Fitting a minibinder to the helical face of NrdR

How does a small protein grip a surface that is oily in some places and charged right beside them? It has to cover aromatic rings and valines while leaving nearby arginines, lysines and carboxylates with either water or a partner. That is the problem posed by a mostly helical site on NrdR, a transcriptional repressor from Gammaproteobacteria. All structures and binding effects here are computed, not measured, and may be mistaken.

The target: MYCPFCHAEETKVVDSRLVADGAQVRRRRECLECHERFTTFETAELIMPLIIKRDGRREPFHIDNLRSGMLRALEKRPVSVDDLEKAIISITEEIRRRGEREIDSQVVGELVMKELFRLDHVAYVRFASVYKRFKDVSDFRQTIDQMKNEDKEKS

The starting binder, 93 residues long: MDENLVKLMKKYVKKMSPEMLKFLKEKMKEVAKASPEEARELLKELDEFFEEQGNDFGAVIAAAMYNFAQDPERFKEAVKIARELIKIIEELQ

In silico complex, binder last:
Amino acid sequence: MYCPFCHAEETKVVDSRLVADGAQVRRRRECLECHERFTTFETAELIMPLIIKRDGRREPFHIDNLRSGMLRALEKRPVSVDDLEKAIISITEEIRRRGEREIDSQVVGELVMKELFRLDHVAYVRFASVYKRFKDVSDFRQTIDQMKNEDKEKS
Amino acid sequence: MDENLVKLMKKYVKKMSPEMLKFLKEKMKEVAKASPEEARELLKELDEFFEEQGNDFGAVIAAAMYNFAQDPERFKEAVKIARELIKIIEELQ
Repeated sequence: MYCPFCHAEETKVVDSRLVADGAQVRRRRECLECHERFTTFETAELIMPLIIKRDGRREPFHIDNLRSGMLRALEKRPVSVDDLEKAIISITEEIRRRGEREIDSQVVGELVMKELFRLDHVAYVRFASVYKRFKDVSDFRQTIDQMKNEDKEKS
Repeated sequence: MDENLVKLMKKYVKKMSPEMLKFLKEKMKEVAKASPEEARELLKELDEFFEEQGNDFGAVIAAAMYNFAQDPERFKEAVKIARELIKIIEELQ
């Protein structure tokens, strides 16, 4: 790995340990030329399937879209951030276990509904009532935002 | 109809007070016979009622049915929910 300070092509690892509950390896590195020390993190790169959108387009799986959609369903609900993140991990693990190169966005939405049913029944109903029309977490978030703005304008 | 939604309706309707059950049943009978425009007004009234009662489940069901009633193609889903709620309440009596 190149040194980020002097761009020398060789750095050595001087310490390694597991962090983030074993999901990452934290390493201390030292440049062989300038002797500056810096930290790197190693995370597994897992290939996620492409998501087949309602209109037939393929796009990469984006965990931030999943998180944002679930946060909107859980707005003002008594569900901890830790429980939300565990649910996201569970969904991403299930998608990987399927081993498919491509999955329908409806499959992602059904996994979200399963986790919301466990987490908070109000959030489940909120998500299900809108999602089944759009079959996409991103569409759900945008639709909920638009509905709240329209209600304010009418009042 | 979603089997999970029916299970939730049974669970939370069972916890409602007699006054909430009476109001809910009366409104669902009106919604089942209403036009989409009339149903939206009934469901807004129902949502406000449950919000005042602090009943989060009742409020979210009313809001979901209101959303279905905004789309003529999905209004039948609101009517199906209304009929199922009436059935569940009558089975408790």

The binder's first helix lies against target Phe117, His121 and Tyr124, while its fourth crosses target Val122, Val125 and Ser129. Each variant is compared with its parent, the best design so far. Every swap is in the binder, and residues numbered above 100 always belong to the target.

The first variant combines Leu5 to Met, Tyr12 to Lys, Phe57 to Ile and Asp71 to Asn. Leu5 and Phe57 graze target Val125, Tyr12 hydrogen-bonds to His121, and Asp71 forms a salt bridge with Arg133. Does predicted binding survive intact? No, it weakens greatly, and no reliable pose emerges. Giving up both a ring and a charge pair may be responsible.

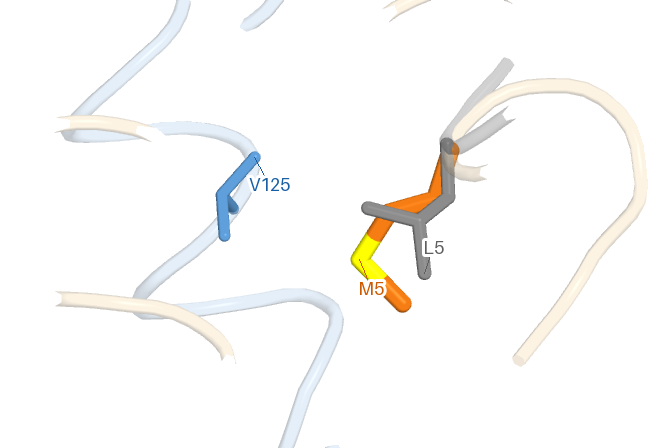
Leu5 to Met beside target Val125, with the old side chain gray, the new one orange and the target blue. Only one of the repeated predictions is pictured each time, with dashes for its possible hydrogen bonds; the description keeps to bonds found in a majority of the models.

Next come Asn4 to Arg, Asn67 to Leu and Phe68 to Tyr. The old residues rest against target Phe117 and Tyr124, Met147, and Ser129, respectively. What is the expected outcome? Probably diminished binding. The binder's placement becomes uncertain, so there are no contacts to explain the loss.

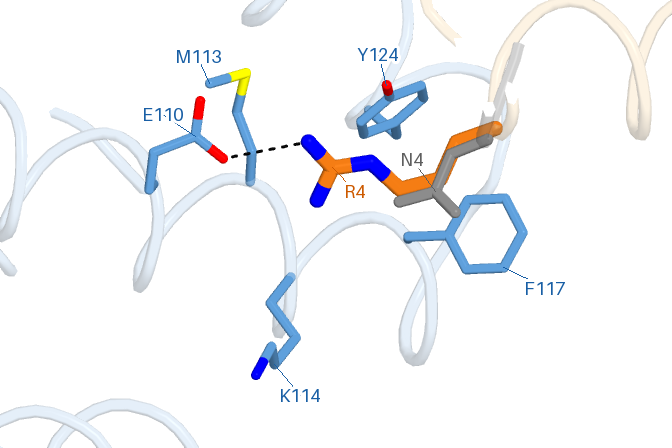
Asn4 to Arg among target Glu110, Phe117 and Tyr124.

Now take Asn4 to Leu, Leu8 to Ser and Phe68 to Ser. Leu8 nestles among target Phe117, His121 and Tyr124, with Asn4 alongside, and Phe68 covers Ser129. Is this variant predicted to bind less or more avidly than the parent? Far less avidly, with no dependable pose. The small, polar serines probably leave bare what larger side chains covered.

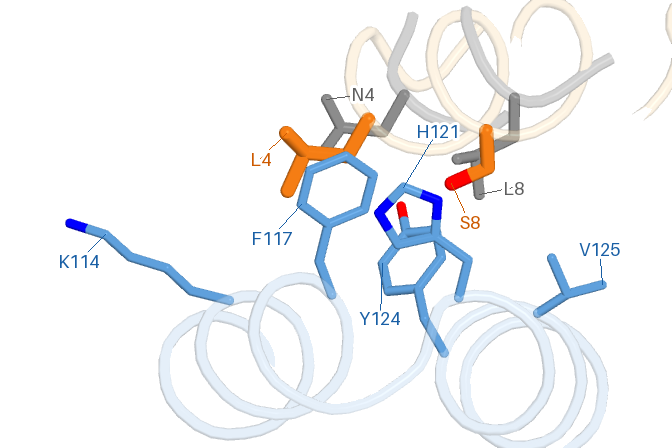
Leu8 to Ser and Asn4 to Leu near target Phe117, His121 and Tyr124.

Consider Phe68 to Tyr with Arg74 to His. Phe68 touches target Ser129, while Arg74 hydrogen-bonds to that serine's backbone and leans on Arg133. What's the predicted verdict? Favorable: stronger binding, and this becomes the parent. Tyr68 reaches both Ser129 and Arg133, His74 stays against Arg133, and binder Asn67 gains a hydrogen bond to the Ser129 backbone. Removing a positive charge beside a target arginine may help, though the two swaps share the credit.

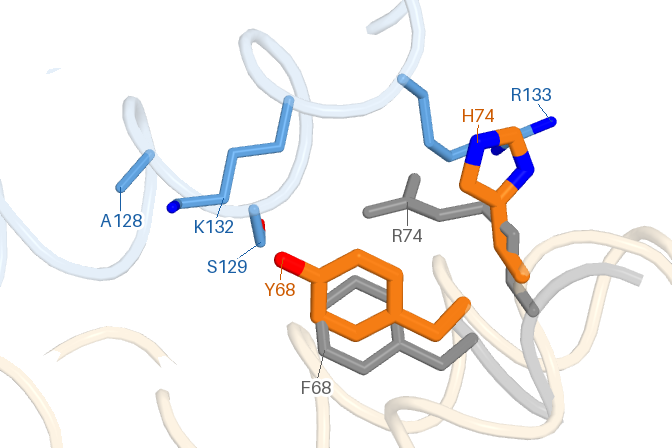
Phe68 to Tyr and Arg74 to His near target Ser129, Lys132 and Arg133.

The next variant carries Asn4 to Tyr, Tyr12 to Glu, Glu51 to Gln and Asn67 to Leu. Asn4 meets target Phe117 and Tyr124, Tyr12 holds His121, Glu51 has no lasting partner, and Asn67 hydrogen-bonds to Ser129 and Arg133. Does modelled binding come through intact? No, it falls sharply, and the pose is unresolved. One suspect is the carboxylate at position 12, which cannot cover His121 as a ring does.

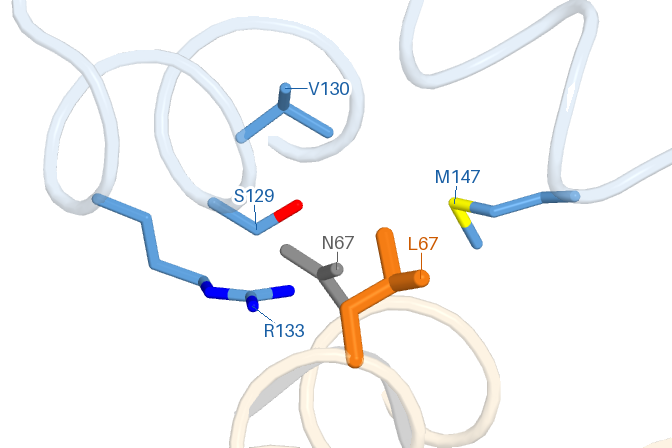
Asn67 to Leu near target Ser129, Val130 and Arg133, with the variant laid onto the parent's pose.

Try Leu8 to Glu with Tyr12 to Trp. Both old residues touch target His121, and Leu8 also meets Phe117 and Tyr124. What should we expect? Probably much diminished binding, with no trustworthy placement. Burying a charge among rings is costly, which makes Glu8 a likely culprit, although the bulkier Trp12 may also fit poorly.

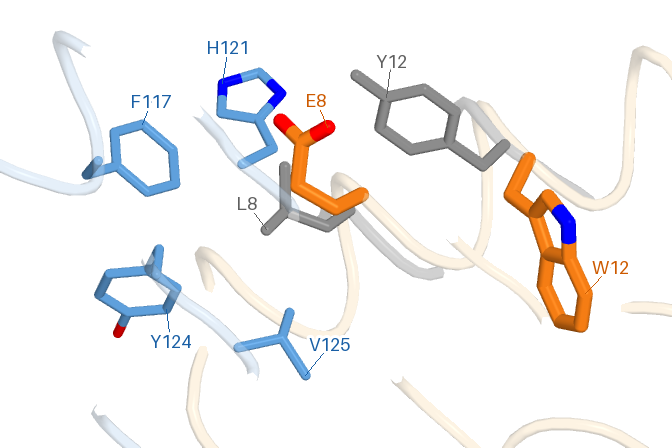
Leu8 to Glu and Tyr12 to Trp near target Phe117, His121 and Tyr124, laid onto the parent's pose.

Now combine Asn4 to Arg, Lys11 to Glu and Val60 to Ala. Asn4 lies against target Phe117 and Tyr124, Lys11 brushes His121, and Val60 spans Val122, Val125 and Arg126. Does the variant bind less or more avidly in the prediction? Less avidly. Arg4 gains a salt bridge to Glu110, and binder Phe57 and Ile61 settle onto Val125. However, Ala60 keeps only Val125, binder Leu5 slips off that valine, and Tyr12 loses its hydrogen bond. The losses apparently outweigh the gains.

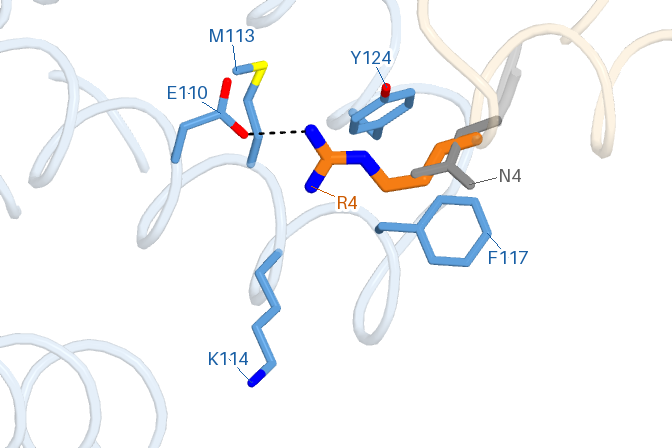
Asn4 to Arg with target Glu110, Phe117 and Tyr124.

Another variant brings Asn4 to Arg, Leu5 to Thr, Ile61 to Ala and Asn67 to Ala. Asn4 sits by target Phe117 and Tyr124, Leu5 rests on Val125, Ile61 skims it, and Asn67 bonds to Ser129 and Arg133. What's the computed verdict? Unfavorable: much weaker binding. Arg4 and Thr5 keep the old neighbors, but neither alanine holds the target and the binder shifts. Trimming those side chains probably leaves the fourth helix short of support.

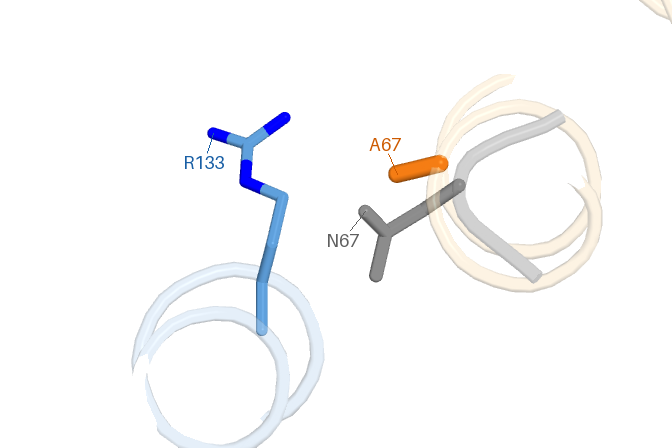
Asn67 to Ala near target Arg133, with the parent laid onto the variant's pose.

Take Leu8 to Met with Asn67 to Ser. Leu8 fills the space by target Phe117, His121 and Tyr124, and Asn67 links Ser129, Arg133 and Met147. Does predicted binding survive? No, it weakens greatly, leaving no clear pose. Flexible methionine may fit less snugly than branched leucine, and serine may be too short to replace asparagine.

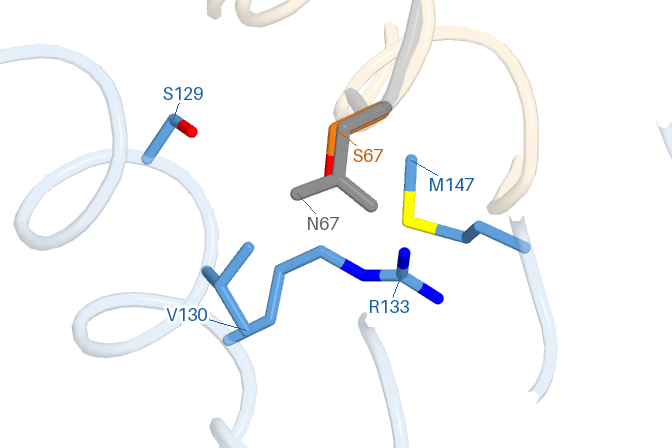
Asn67 to Ser near target Ser129, Arg133 and Met147, laid onto the parent's pose.

Next are Lys14 to Pro, Val60 to Ala and Asn67 to Leu. Lys14 has no regular target partner, Val60 touches Val122, Val125 and Arg126, and Asn67 hydrogen-bonds to Ser129 and Arg133. What is the expected outcome? Probably improved binding, so all three swaps enter the parent. Leu67 lies against Ser129 and Val130, and Ala60 against Val125. Binder Phe57 and Ile61 again close on Val125, and Asp56 meets Val122, suggesting that alanine lets the helix sit closer. Pro14 stays off the interface, so contacts do not explain its role.

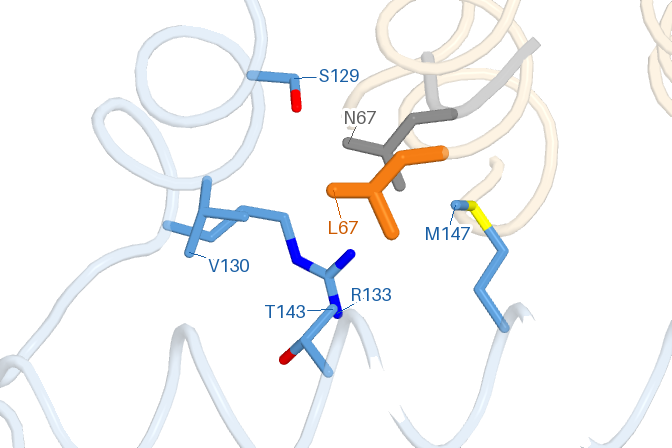
Asn67 to Leu among target Ser129, Val130, Arg133 and Met147.

Consider Leu8 to Met with Ala64 to Gly. Leu8 still sits among target Phe117, His121 and Tyr124, while Ala64 lightly touches Val125 and Ser129. Is the variant expected to bind less or more avidly? Much less avidly, and it finds no convincing pose. Methionine is again a suspect, but glycine could also loosen the fourth helix.

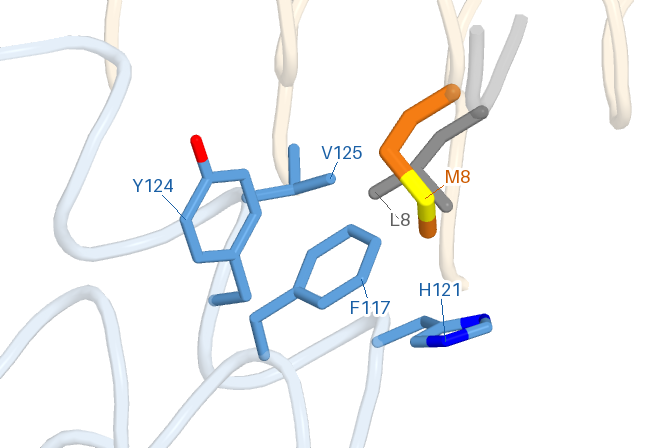
Leu8 to Met with target Phe117, His121, Tyr124 and Val125.

Now pair Asn4 to Tyr with His74 to Asp. Asn4 touches target Phe117 and Tyr124, and His74 leans on Arg133. What's the predicted verdict? Unfavorable: weaker binding. Tyr4 keeps the same neighbors and Asp74 even forms a salt bridge with Arg133, so the contacts do not account for the decline.

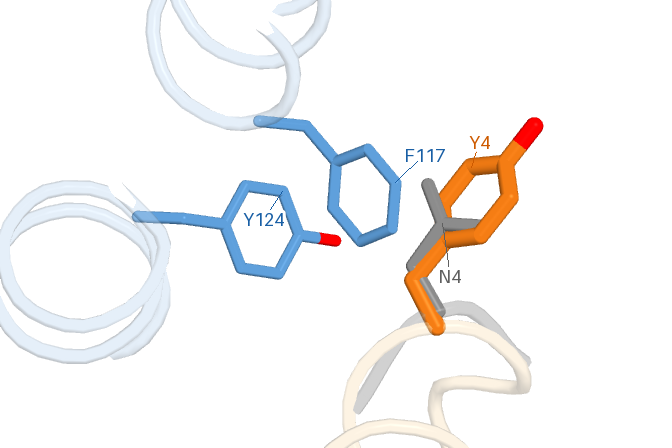
Asn4 to Tyr beside target Phe117 and Tyr124.

The next set is Tyr12 to Met, Ile61 to Pro, Tyr66 to Glu and Tyr68 to Ala. Tyr12 holds target His121, Ile61 touches Val125, Tyr66 meets Met147 and Asp151, and Tyr68 covers Ser129 and Lys132. Does computed binding survive intact? No, it drops steeply, with no credible pose. Three rings disappear at once, and a proline in mid-helix probably distorts the binding surface.

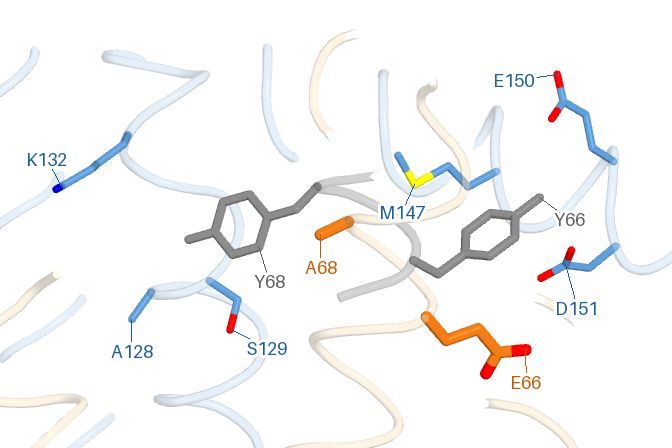
Tyr68 to Ala and Tyr66 to Glu near target Ser129, Lys132, Met147 and Asp151.

Try Leu5 to Ala with Asp56 to Tyr. Leu5 rests on target Val125, while Asp56 touches Val122 and forms a salt bridge with target Arg77. What outcome is expected? Probably far weaker binding, and the placement is uncertain. Tyrosine cannot supply the charge pair and alanine offers Val125 less cover, so either could contribute.

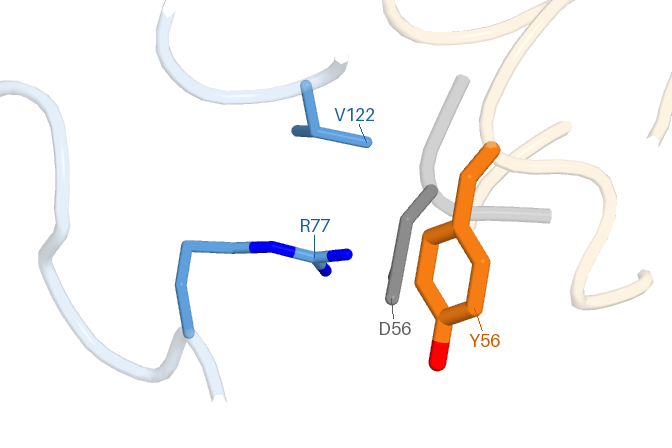
Asp56 to Tyr near target Arg77 and Val122, laid onto the parent's pose.

Now take Asn4 to Arg, Leu8 to Ile, Lys11 to Ile and Tyr66 to Leu. Asn4 and Leu8 share target Phe117 and Tyr124, Leu8 also meets His121, and Lys11 grazes it. Tyr66 touches Met147 and hydrogen-bonds to Asp151. Is this variant predicted to bind less or more avidly? More avidly, and it becomes the parent. Arg4 adds a salt bridge to Glu110, and Ile8 extends to Val125, both keeping the old neighbors. Ile11 only brushes His121, Leu66 leaves the interface, and Tyr12 loses its hydrogen bond. A better seated first helix may outweigh those losses, though no swap is isolated.

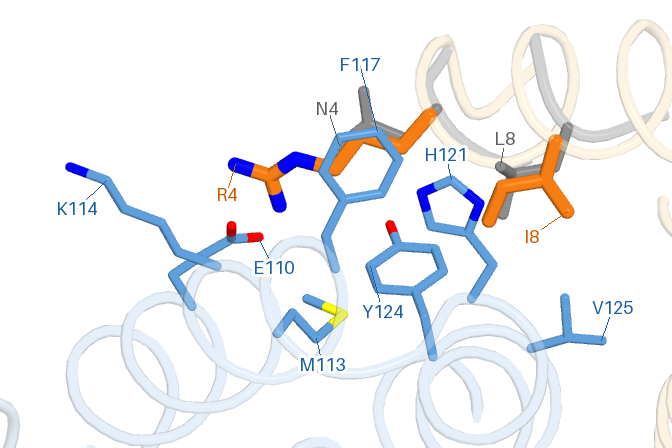
Leu8 to Ile and Asn4 to Arg with target Glu110, Phe117, His121, Tyr124 and Val125.

Consider Tyr12 to Gln, Leu67 to Tyr, Tyr68 to Gln and Gln70 to Asn. Tyr12 lies against target His121, Leu67 spans Ser129, Val130, Arg133 and Met147, Tyr68 covers Ser129, and Gln70 hydrogen-bonds to Arg133. What's the modelled verdict? Unfavorable: much weaker binding. The binder shifts, Gln12 and Asn70 lose their partners, and Tyr67 retains only Val130. A hydrogen bond from Gln68 to the Ser129 backbone and new contacts elsewhere seem too little compensation.

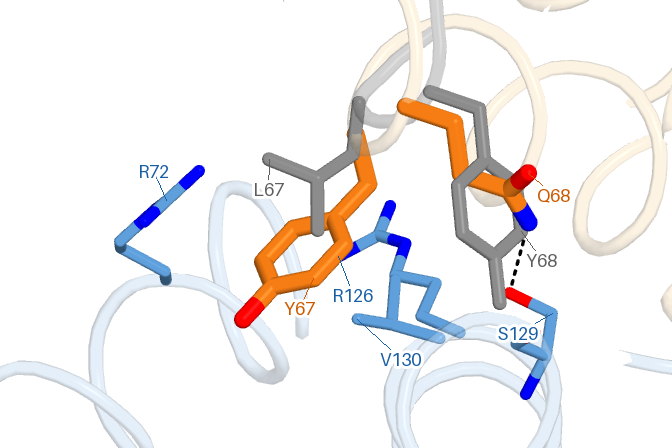
Leu67 to Tyr and Tyr68 to Gln near target Arg126, Ser129 and Val130, with the parent laid onto the variant's pose.

Next, pair Arg4 to Asn with Ile8 to Asn. Arg4 bridges to target Glu110, and Ile8 sits among Phe117, His121, Tyr124 and Val125. Does predicted binding stay intact? No, it weakens greatly, and no firm pose remains. Earlier parents managed with Asn4, so suspicion falls mainly on the polar amide at position 8.

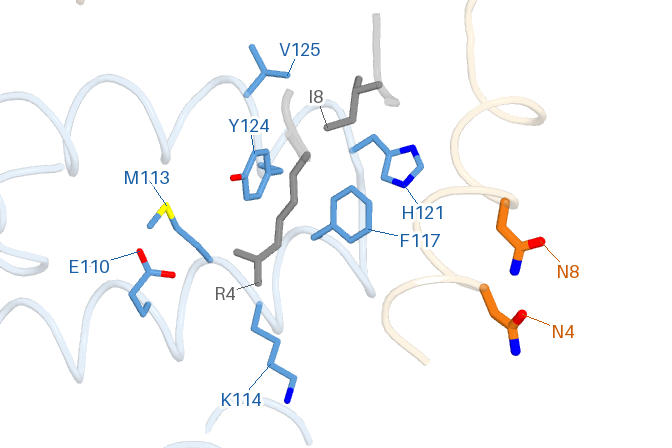
Ile8 to Asn and Arg4 to Asn near target Glu110, Phe117 and Tyr124, laid onto the parent's pose.

Take Ala63 to Gln with Pro72 to Glu. Ala63 skims target Met147, and Pro72 has no consistent partner. What is the expected outcome? Probably unchanged binding, so the parent stays. Gln63 still only skims Met147 and Glu72 stays clear, presumably leaving the interface much as it was.

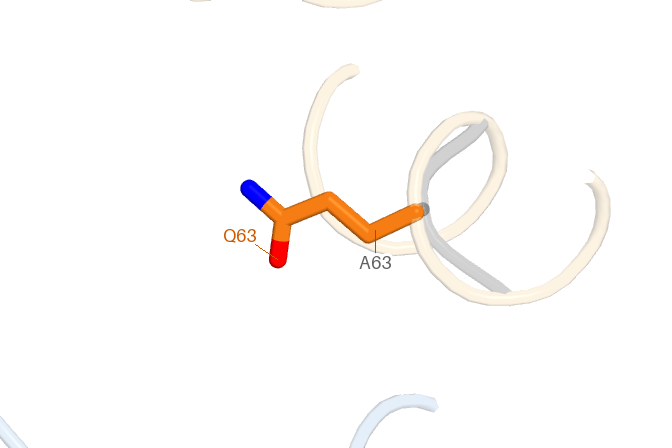
Ala63 to Gln, with no target residue close enough to be drawn.

The best design is therefore that parent, which has a confidently modelled interface and is predicted to bind far better than the start: MDERLVKIMKIYVPKMSPEMLKFLKEKMKEVAKASPEEARELLKELDEFFEEQGNDFGAAIAAAMLLYAQDPEHFKEAVKIARELIKIIEELQ

It carries Arg4, Ile8, Ile11, Pro14, Ala60, Leu66, Leu67, Tyr68 and His74. Arg4, Leu67 and Tyr68 lowered predicted binding when tried together on the starting design, so a swap's value appears to depend on its company.

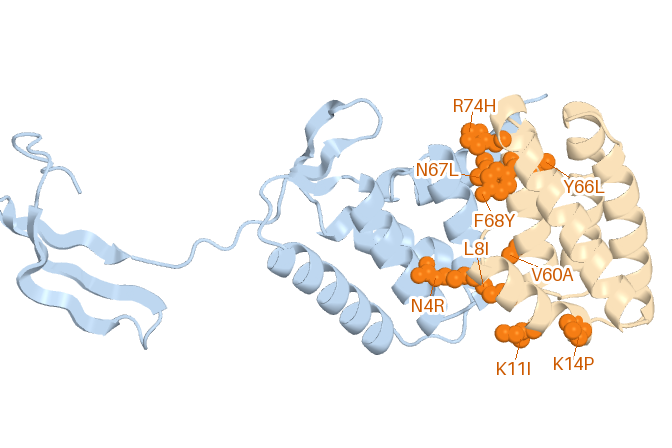
The final complex, with the target pale blue, the binder pale orange and the changed side chains as orange spheres.

So what does this target want from a binder? Along the first helix, the predictions favor a branched hydrophobic residue at position 8, against target Phe117, His121 and Tyr124. They favor keeping Leu5 on Val125 and Tyr12 on His121, and the best design adds Arg4 to reach Glu110. Further along, they favor Asp56 opposite target Arg77, a small residue at position 60 that lets Phe57 approach Val125, Leu67 over Ser129 and Val130, and Tyr68 on Ser129, with Gln70 and His74 beside Arg133.

They disfavor polar, charged or flexible replacements at position 8, replacing Tyr12, shrinking position 67 or 68, and glycine or proline in the middle of the fourth helix, although each was tried only alongside other swaps. Above all, they favor keeping the hydrophobic patch snugly covered, since a new salt bridge at its edge does not guarantee better predicted binding.